Student: The target is Csm2, a bacterial CRISPR system Cms protein, with this sequence: MTYPQNSQGSRRQQGSSDRDQAPPIKLDDIKFGKEIDANLFADIAQAKAKTIAKEGRGRKNRSTQLRKFYDELVMWHDKVFEHGVDREAKYKELAPFIKMLCAKVAYAKGRDHVSDGFEKLFTHVIRAINDSDTLKQAKLFIEAFMGFYKAVEEK

The starting minibinder is: EEEEEEEERRRRREMFIKKAAKQAAEYLEELEALFEKLEEGDGAFSPEDREKFDEIFEKYDELQEKVKEVINQ

Co-folded model of the target and the binder:
Amino acid sequence: MTYPQNSQGSRRQQGSSDRDQAPPIKLDDIKFGKEIDANLFADIAQAKAKTIAKEGRGRKNRSTQLRKFYDELVMWHDKVFEHGVDREAKYKELAPFIKMLCAKVAYAKGRDHVSDGFEKLFTHVIRAINDSDTLKQAKLFIEAFMGFYKAVEEK
Amino acid sequence: EEEEEEEERRRRREMFIKKAAKQAAEYLEELEALFEKLEEGDGAFSPEDREKFDEIFEKYDELQEKVKEVINQ
Repeated sequence: MTYPQNSQGSRRQQGSSDRDQAPPIKLDDIKFGKEIDANLFADIAQAKAKTIAKEGRGRKNRSTQLRKFYDELVMWHDKVFEHGVDREAKYKELAPFIKMLCAKVAYAKGRDHVSDGFEKLFTHVIRAINDSDTLKQAKLFIEAFMGFYKAVEEK
Repeated sequence: EEEEEEEERRRRREMFIKKAAKQAAEYLEELEALFEKLEEGDGAFSPEDREKFDEIFEKYDELQEKVKEVINQ
């Protein structure tokens, strides 16, 4: 599904008949904030799960690999939302570690554990976080995604 | 007196986490620069850039594990 190699042989530039690349995953319908799409945690999450499952085709994007990213996001979310803490202050304190999940998913992509599409999807979600409210929305979105993904995952 | 010692321990944890967060932000900037370079090129890291990415990622991972220990205390 991903275009896996730096081909060094002769390469035809005319047309795109040799492009072995699926259309990029659509990400612009994933938005967090004060007003969110009614389908964000439903149809939008499900559509992304179906796309990502197709990209993996039994080699990449196994549920156990994707769950690691979800579990870590949940861990940071739960620290921000602990009883008795100031959520915004705790978010600002932990934000660099939350944002570093982008590096973790890029590392996993470089090892062929996740597809380019999942790396782009997850990075987009993390980059949309800017306070405790959007952190919660990101966590809920990935949670919904994982629920739908489990239903459609090959094997 | 016990409260004063607990407040000082809490303050030390806060200072450690704040310093660690600054360092993590610097690592993130370096890693993002490498990804931007990857996207502008042929879509693959050179051996040199991959080694640099892995080195920075390892330093970040060690830093994050220490932060997790402190936060969970």

Tutor: All the structures and outcomes we discuss come from a prediction model rather than from measurement, so real binding may differ.

Student: What happens when the binder takes A21R and K68S?

Tutor: That design comes out far behind in the prediction. In the parent sequence, Ala21 on the first helix rests against the target's Pro96 and Phe97, while Lys68 on the second lies along the target's Met75 and Trp76. The model cannot place the variant reliably, so its contacts are unknown. Arginine may be too large for alanine's space, and serine too short to reach, but either could be responsible.

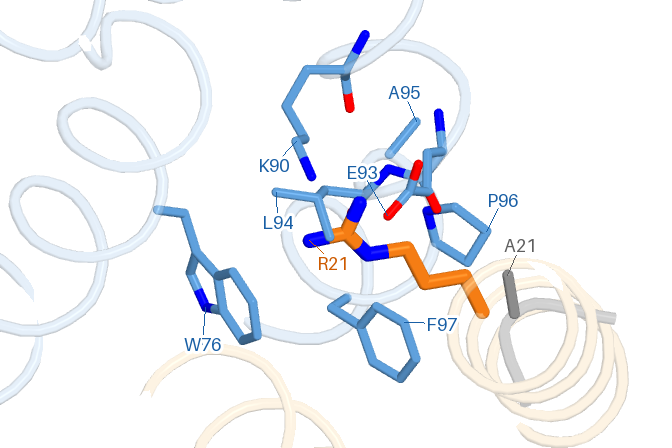
A21R is overlaid on the parent's pose near target Pro96 and Phe97, with the old side chain gray, the new one orange and target residues blue. The close-ups each come from a single predicted structure, whose polar contacts are dashed; the text counts only contacts that most of the models share.

Student: How about I17H with D42S?

Tutor: By the model, it is much less likely to bind. The binder's Ile17 packs against the target's Glu93, while Asp42 sits in a loop with no lasting contact. No dependable pose emerges for the variant. I suspect the histidine, since it alters an interface residue, though the pair doesn't prove that.

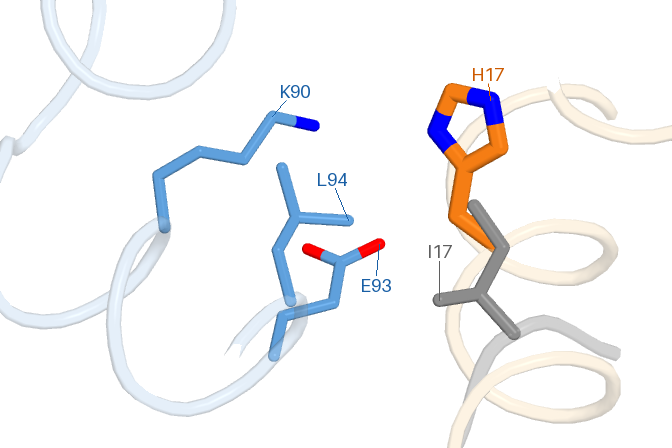
I17H is shown with target Lys90, Glu93 and Leu94.

Student: And I17N together with V67I?

Tutor: The pair is predicted to be strongly deleterious, again leaving the pose uncertain. Asparagine puts a polar amide where isoleucine meets the target's Glu93. The binder's Val67 touches the target's Phe97, and even one extra carbon might crowd that spot.

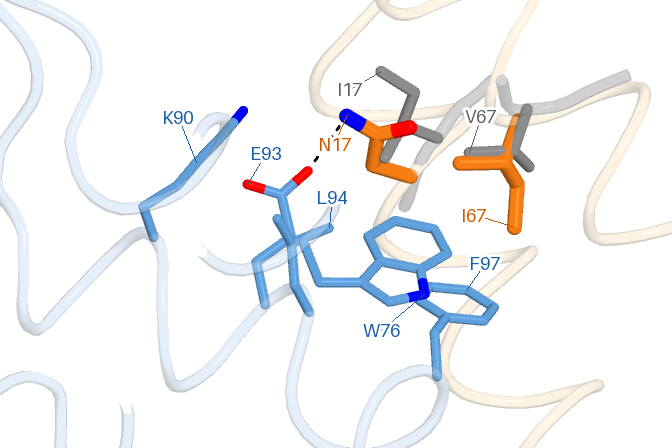
I17N and V67I appear with target Trp76, Glu93, Leu94 and Phe97.

Student: What do F57R and Y60W do?

Tutor: They put the design far behind in the prediction. The parent's Phe57 lies against target Lys104 and Tyr107, and its Tyr60 against target Met100 and Lys104. The variant has no trustworthy pose to inspect. Arginine would bring positive charge beside a lysine, and tryptophan needs more room than tyrosine, so both are plausible culprits.

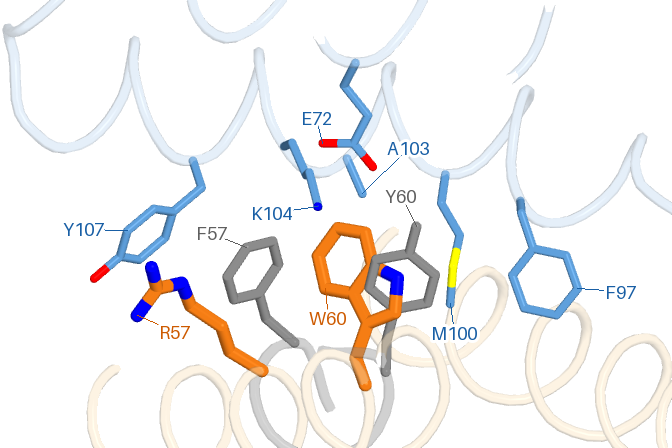
F57R and Y60W are drawn with target Phe97, Met100, Lys104 and Tyr107.

Student: What about R50V alone?

Tutor: It is predicted to be beneficial, and this design becomes the parent sequence. Arg50, on the binder's second helix, only grazes the target's Gly110, whereas valine packs against the target's Arg111. Removing a positive charge near that arginine may be what helps. Elsewhere, binder Leu31 and Phe35 gain contact with target Ala103, and Phe35 also with target Tyr107. Binder Lys68 leaves target Trp76, but also moves away from the like charge of target Lys104.

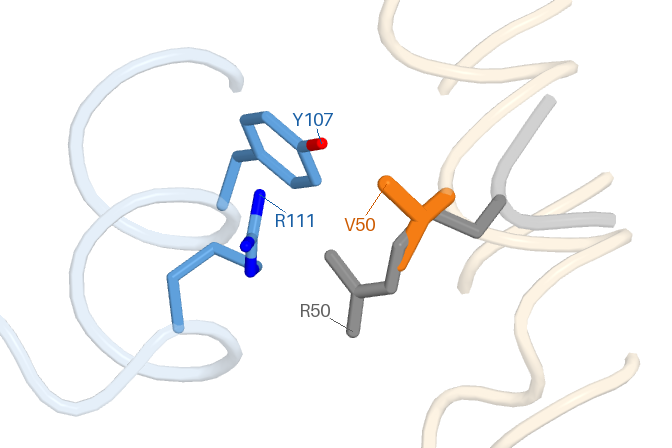
R50V is shown near target Tyr107 and Arg111, with the old binder overlaid on the new pose.

Student: Suppose we add A25D and Q64E.

Tutor: The design comes out ahead in the prediction, so both carry forward. Binder Asp25 rests against the target's Pro96, which alanine hardly reached. Gln64 hydrogen-bonds to target Glu72 and Lys104; glutamate instead forms a salt bridge with Lys104 and still packs on target Trp76. There are apparent costs, as Glu64 sits near the negative Glu72 and binder Asp61 loses its own bridge to Lys104. We can't divide the credit between the substitutions.

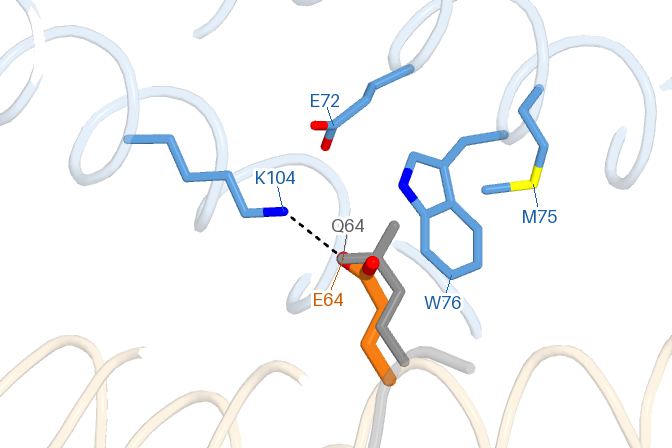
Q64E appears among target Glu72, Met75, Trp76 and Lys104.

Student: How does I17T with L31W fare?

Tutor: It is far less likely to bind, by the model. Threonine still touches the target's Glu93. Leu31 packs on target Met100 and Ala103, while tryptophan trades Met100 for Cys102. The binder shifts, separating its Ala21 from target Pro96 and its Phe35 from target Ala103 and Ala106, despite a new salt bridge between its Lys68 and target Glu72. The big ring may be displacing the first helix, though threonine could contribute.

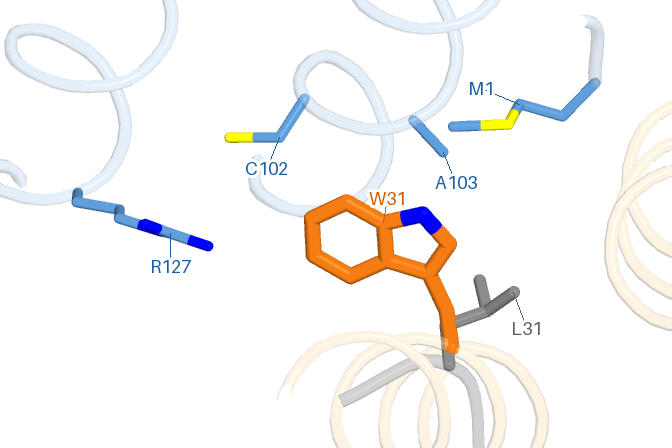
L31W is drawn near target Cys102 and Ala103, with the old binder superimposed on the new pose.

Student: What of I17K and E64W?

Tutor: The prediction puts them far behind, with no reliable placement on the target. Lysine might seem a good partner for the target's Glu93, but nothing here shows that pairing. Tryptophan at binder position 64 cannot keep the salt bridge to target Lys104, and it adds bulk beside target Trp76.

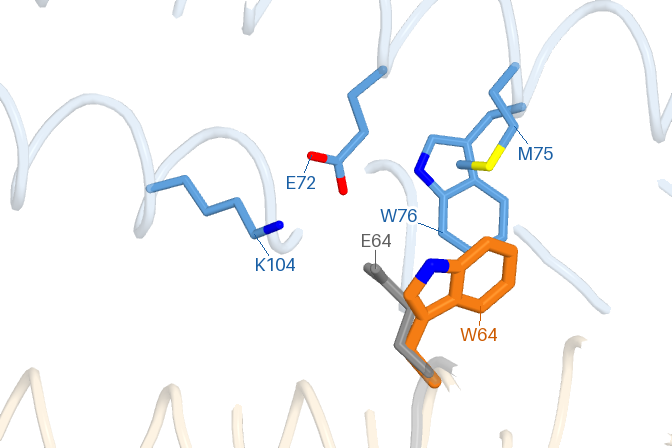
E64W is shown with target Glu72, Met75, Trp76 and Lys104.

Student: And D25W combined with L28D?

Tutor: That combination is predicted to be deleterious. Trp25 has no consistent contact, whereas aspartate touched the target's Pro96. Leu28 packs on target Lys99 and Met100, and Asp28 keeps only Met100. A carboxylate is probably a poor neighbour for that nonpolar methionine, but either loss may matter.

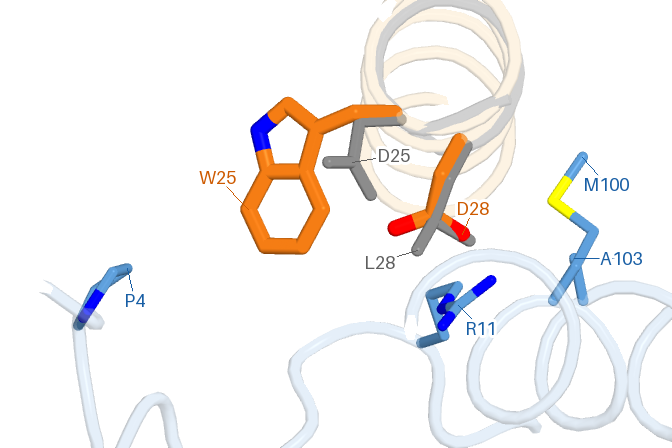
D25W and L28D appear with target Pro4, Arg11, Met100 and Ala103, with the old binder overlaid on the new pose.

Student: What follows from R13Q and F53V?

Tutor: They come out about level in the prediction, so the parent sequence stays. Binder position 13 has no regular contact either way, and valine at 53 touches the target's Tyr107 as phenylalanine does. Binder Phe45 loses target Tyr107 and Gly110, while binder Ile71 gains target Trp76. An aromatic ring at 53 seems dispensable.

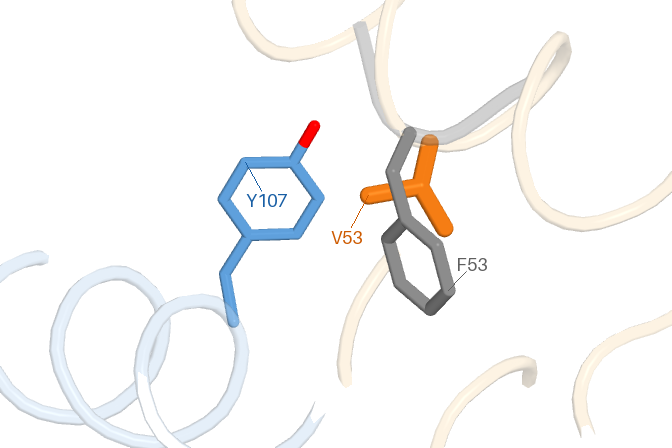
F53V is drawn beside target Tyr107.

Student: How about E14K and I71L?

Tutor: This design is more likely to bind, by the model, and becomes the parent sequence. Glu14 makes no stable contact, while lysine just brushes the target's Glu93, swapping a like charge for an opposite one. Ile71 in the parent packs on target Lys79, and leucine reaches target Leu94 as well. Better charge matching, better nonpolar fit or both could explain the gain.

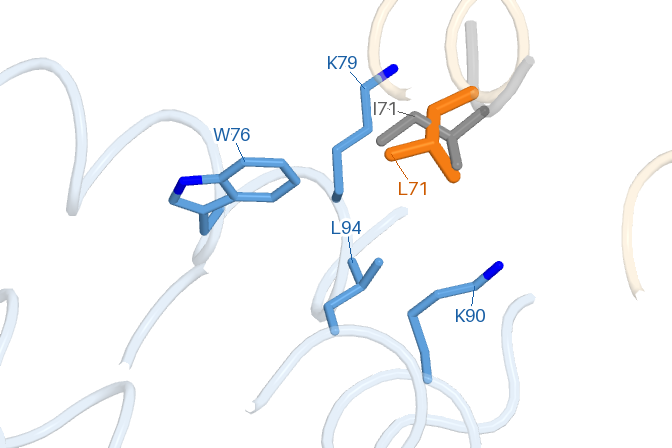
I71L is shown among target Trp76, Lys79, Lys90 and Leu94.

Student: Does K37E change anything?

Tutor: It is predicted to be neutral and isn't kept. Neither side chain at this position on the binder's first helix engages the target, which probably explains why reversing the charge matters so little.

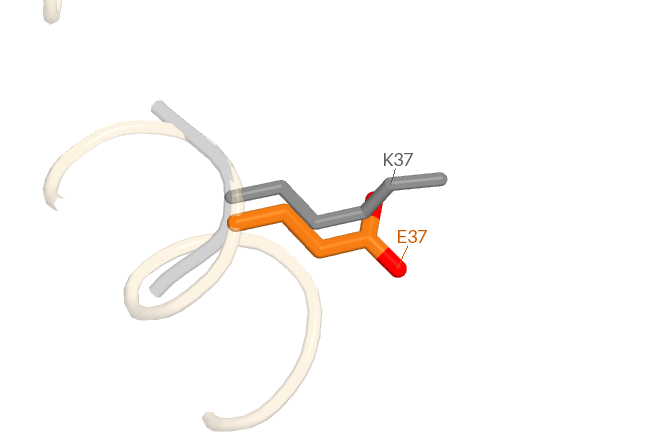
K37E is shown with no target residue close enough to draw.

Student: What about two tyrosines, A24Y and D25Y?

Tutor: The design falls far behind in the prediction. Tyr24 still meets the target's Phe97, as alanine did, and Tyr25 still meets the target's Pro96. However, Asp25 in the current parent forms a salt bridge with target Lys99, which tyrosine gives up. Binder Tyr60 also loses Phe97, perhaps because the ring at 24 intrudes on space the two helices share.

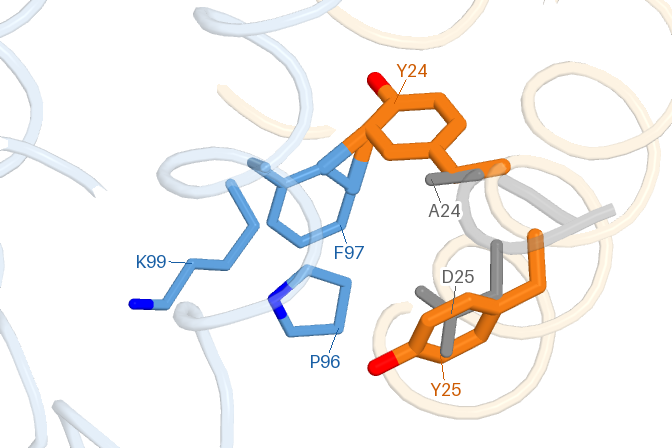
A24Y and D25Y appear with target Pro96, Phe97 and Lys99.

Student: And two alanines, I17A and V50A?

Tutor: They are predicted to be highly deleterious. Ala17 scarcely reaches the target's Glu93, and Ala50 lets go of the target's Arg111. The binder shifts, with its Ala21 losing target Pro96 and its Phe35 and Phe45 losing target Tyr107. Trimming both ends of the interface may leave it poorly anchored.

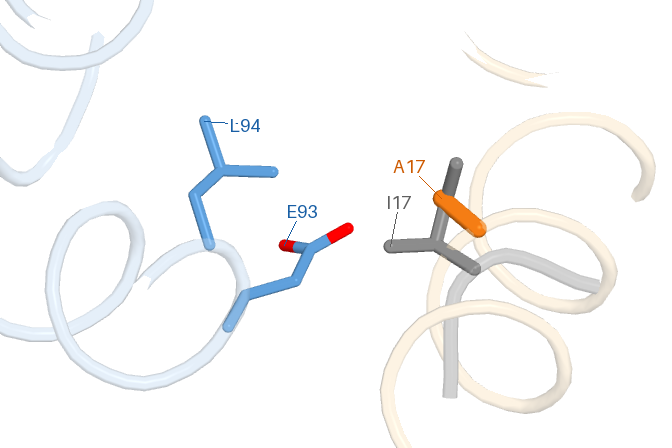
I17A is drawn with target Glu93 and Leu94.

Student: What does E39K do?

Tutor: By the model, it is about as likely to bind as the parent sequence, which we keep. Binder position 39 makes no sustained contact as glutamate or lysine, so its charge seems unimportant.

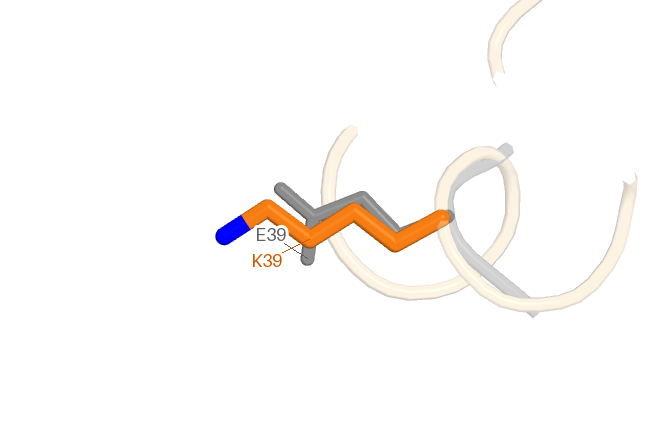
E39K is shown without target residues, as none lies near enough.

Student: How do D25L and F53W turn out?

Tutor: They come out behind in the prediction. Leu25 keeps the target's Pro96 but cannot form the salt bridge to target Lys99. Trp53 adds target Ala103 and Ala106 to the Tyr107 contact, yet the pose moves: binder Phe35 loses Ala103 and Tyr107, and binder Phe45 loses target Arg111. Tryptophan may be gaining contacts at its neighbours' expense, although the missing bridge could also account for the result.

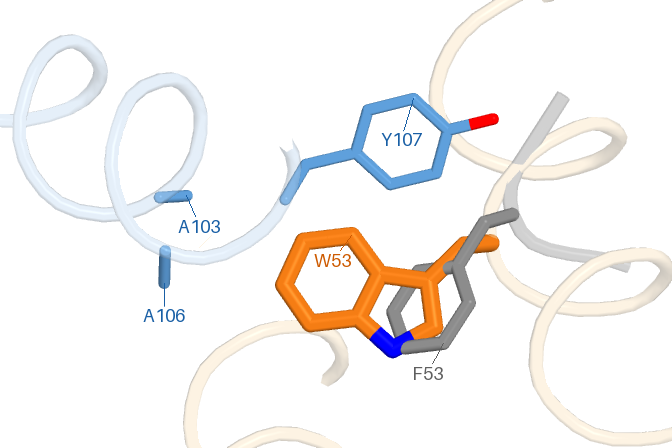
F53W appears beside target Ala103, Ala106 and Tyr107.

Student: And V50S with F53M?

Tutor: The pair is predicted to be neutral, so the parent sequence stands. Serine loses the target's Arg111, while methionine keeps the target's Tyr107. Binder Phe45 comes off Tyr107, and the first helix picks up contacts with target Pro96, Phe97 and Lys99. Tolerating serine suggests that R50V helped mainly by removing arginine. It also points to I17A as the costlier of the two alanines, though neither was tried alone.

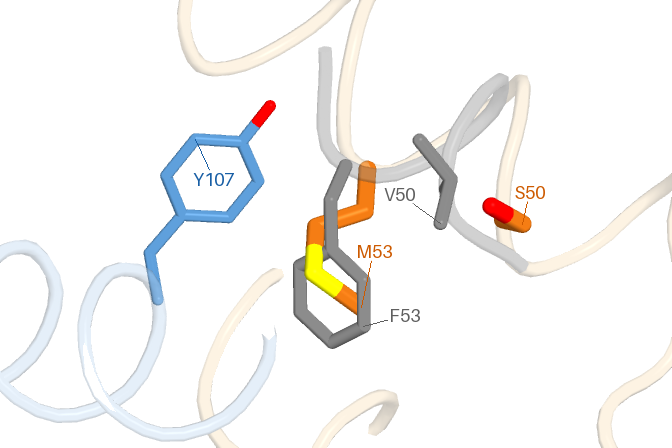
V50S and F53M are shown with target Tyr107, with the old binder laid over the new pose.

Student: Which design is best overall?

Tutor: The one carrying E14K, A25D, R50V, Q64E and I71L. It comes out far ahead of the start in the prediction, with a confidently modelled interface. Its sequence is: EEEEEEEERRRRRKMFIKKAAKQADEYLEELEALFEKLEEGDGAFSPEDVEKFDEIFEKYDELEEKVKEVLNQ

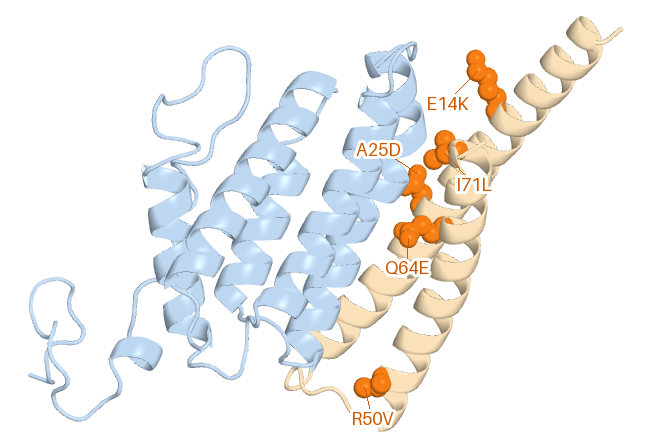
The whole final complex is shown with the target pale blue, the binder pale orange and side chains that differ from the start as orange spheres.

Student: So what does this target want from a binder?

Tutor: The predictions favor two helices covering the target's largely nonpolar strip of Pro96, Phe97, Met100, Ala103 and Tyr107. On the binder, that means small alanines at 21 and 24, leucines at 28 and 31, aromatic rings at 35, 45, 57 and 60, and valine at 67. Much of this is inferred from contacts and paired substitutions. Keep binder Ile17 against target Glu93, since every design replacing it falls far behind, though always alongside another change.

Around that strip, the model favors binder Asp25 and Glu64 opposite target Lys99 and Lys104, with binder Lys14 near target Glu93 and binder Leu71 against target Lys79 and Leu94. Binder position 50 suits a small uncharged residue, 53 accepts phenylalanine, valine or methionine, and charge at 37 or 39 makes little difference.

Avoid arginine at binder position 50, and be wary of charging the nonpolar core, giving up the salt bridges or adding bulky rings where side chains already fit. Every design that introduces tryptophan or tyrosine here is predicted to bind less well.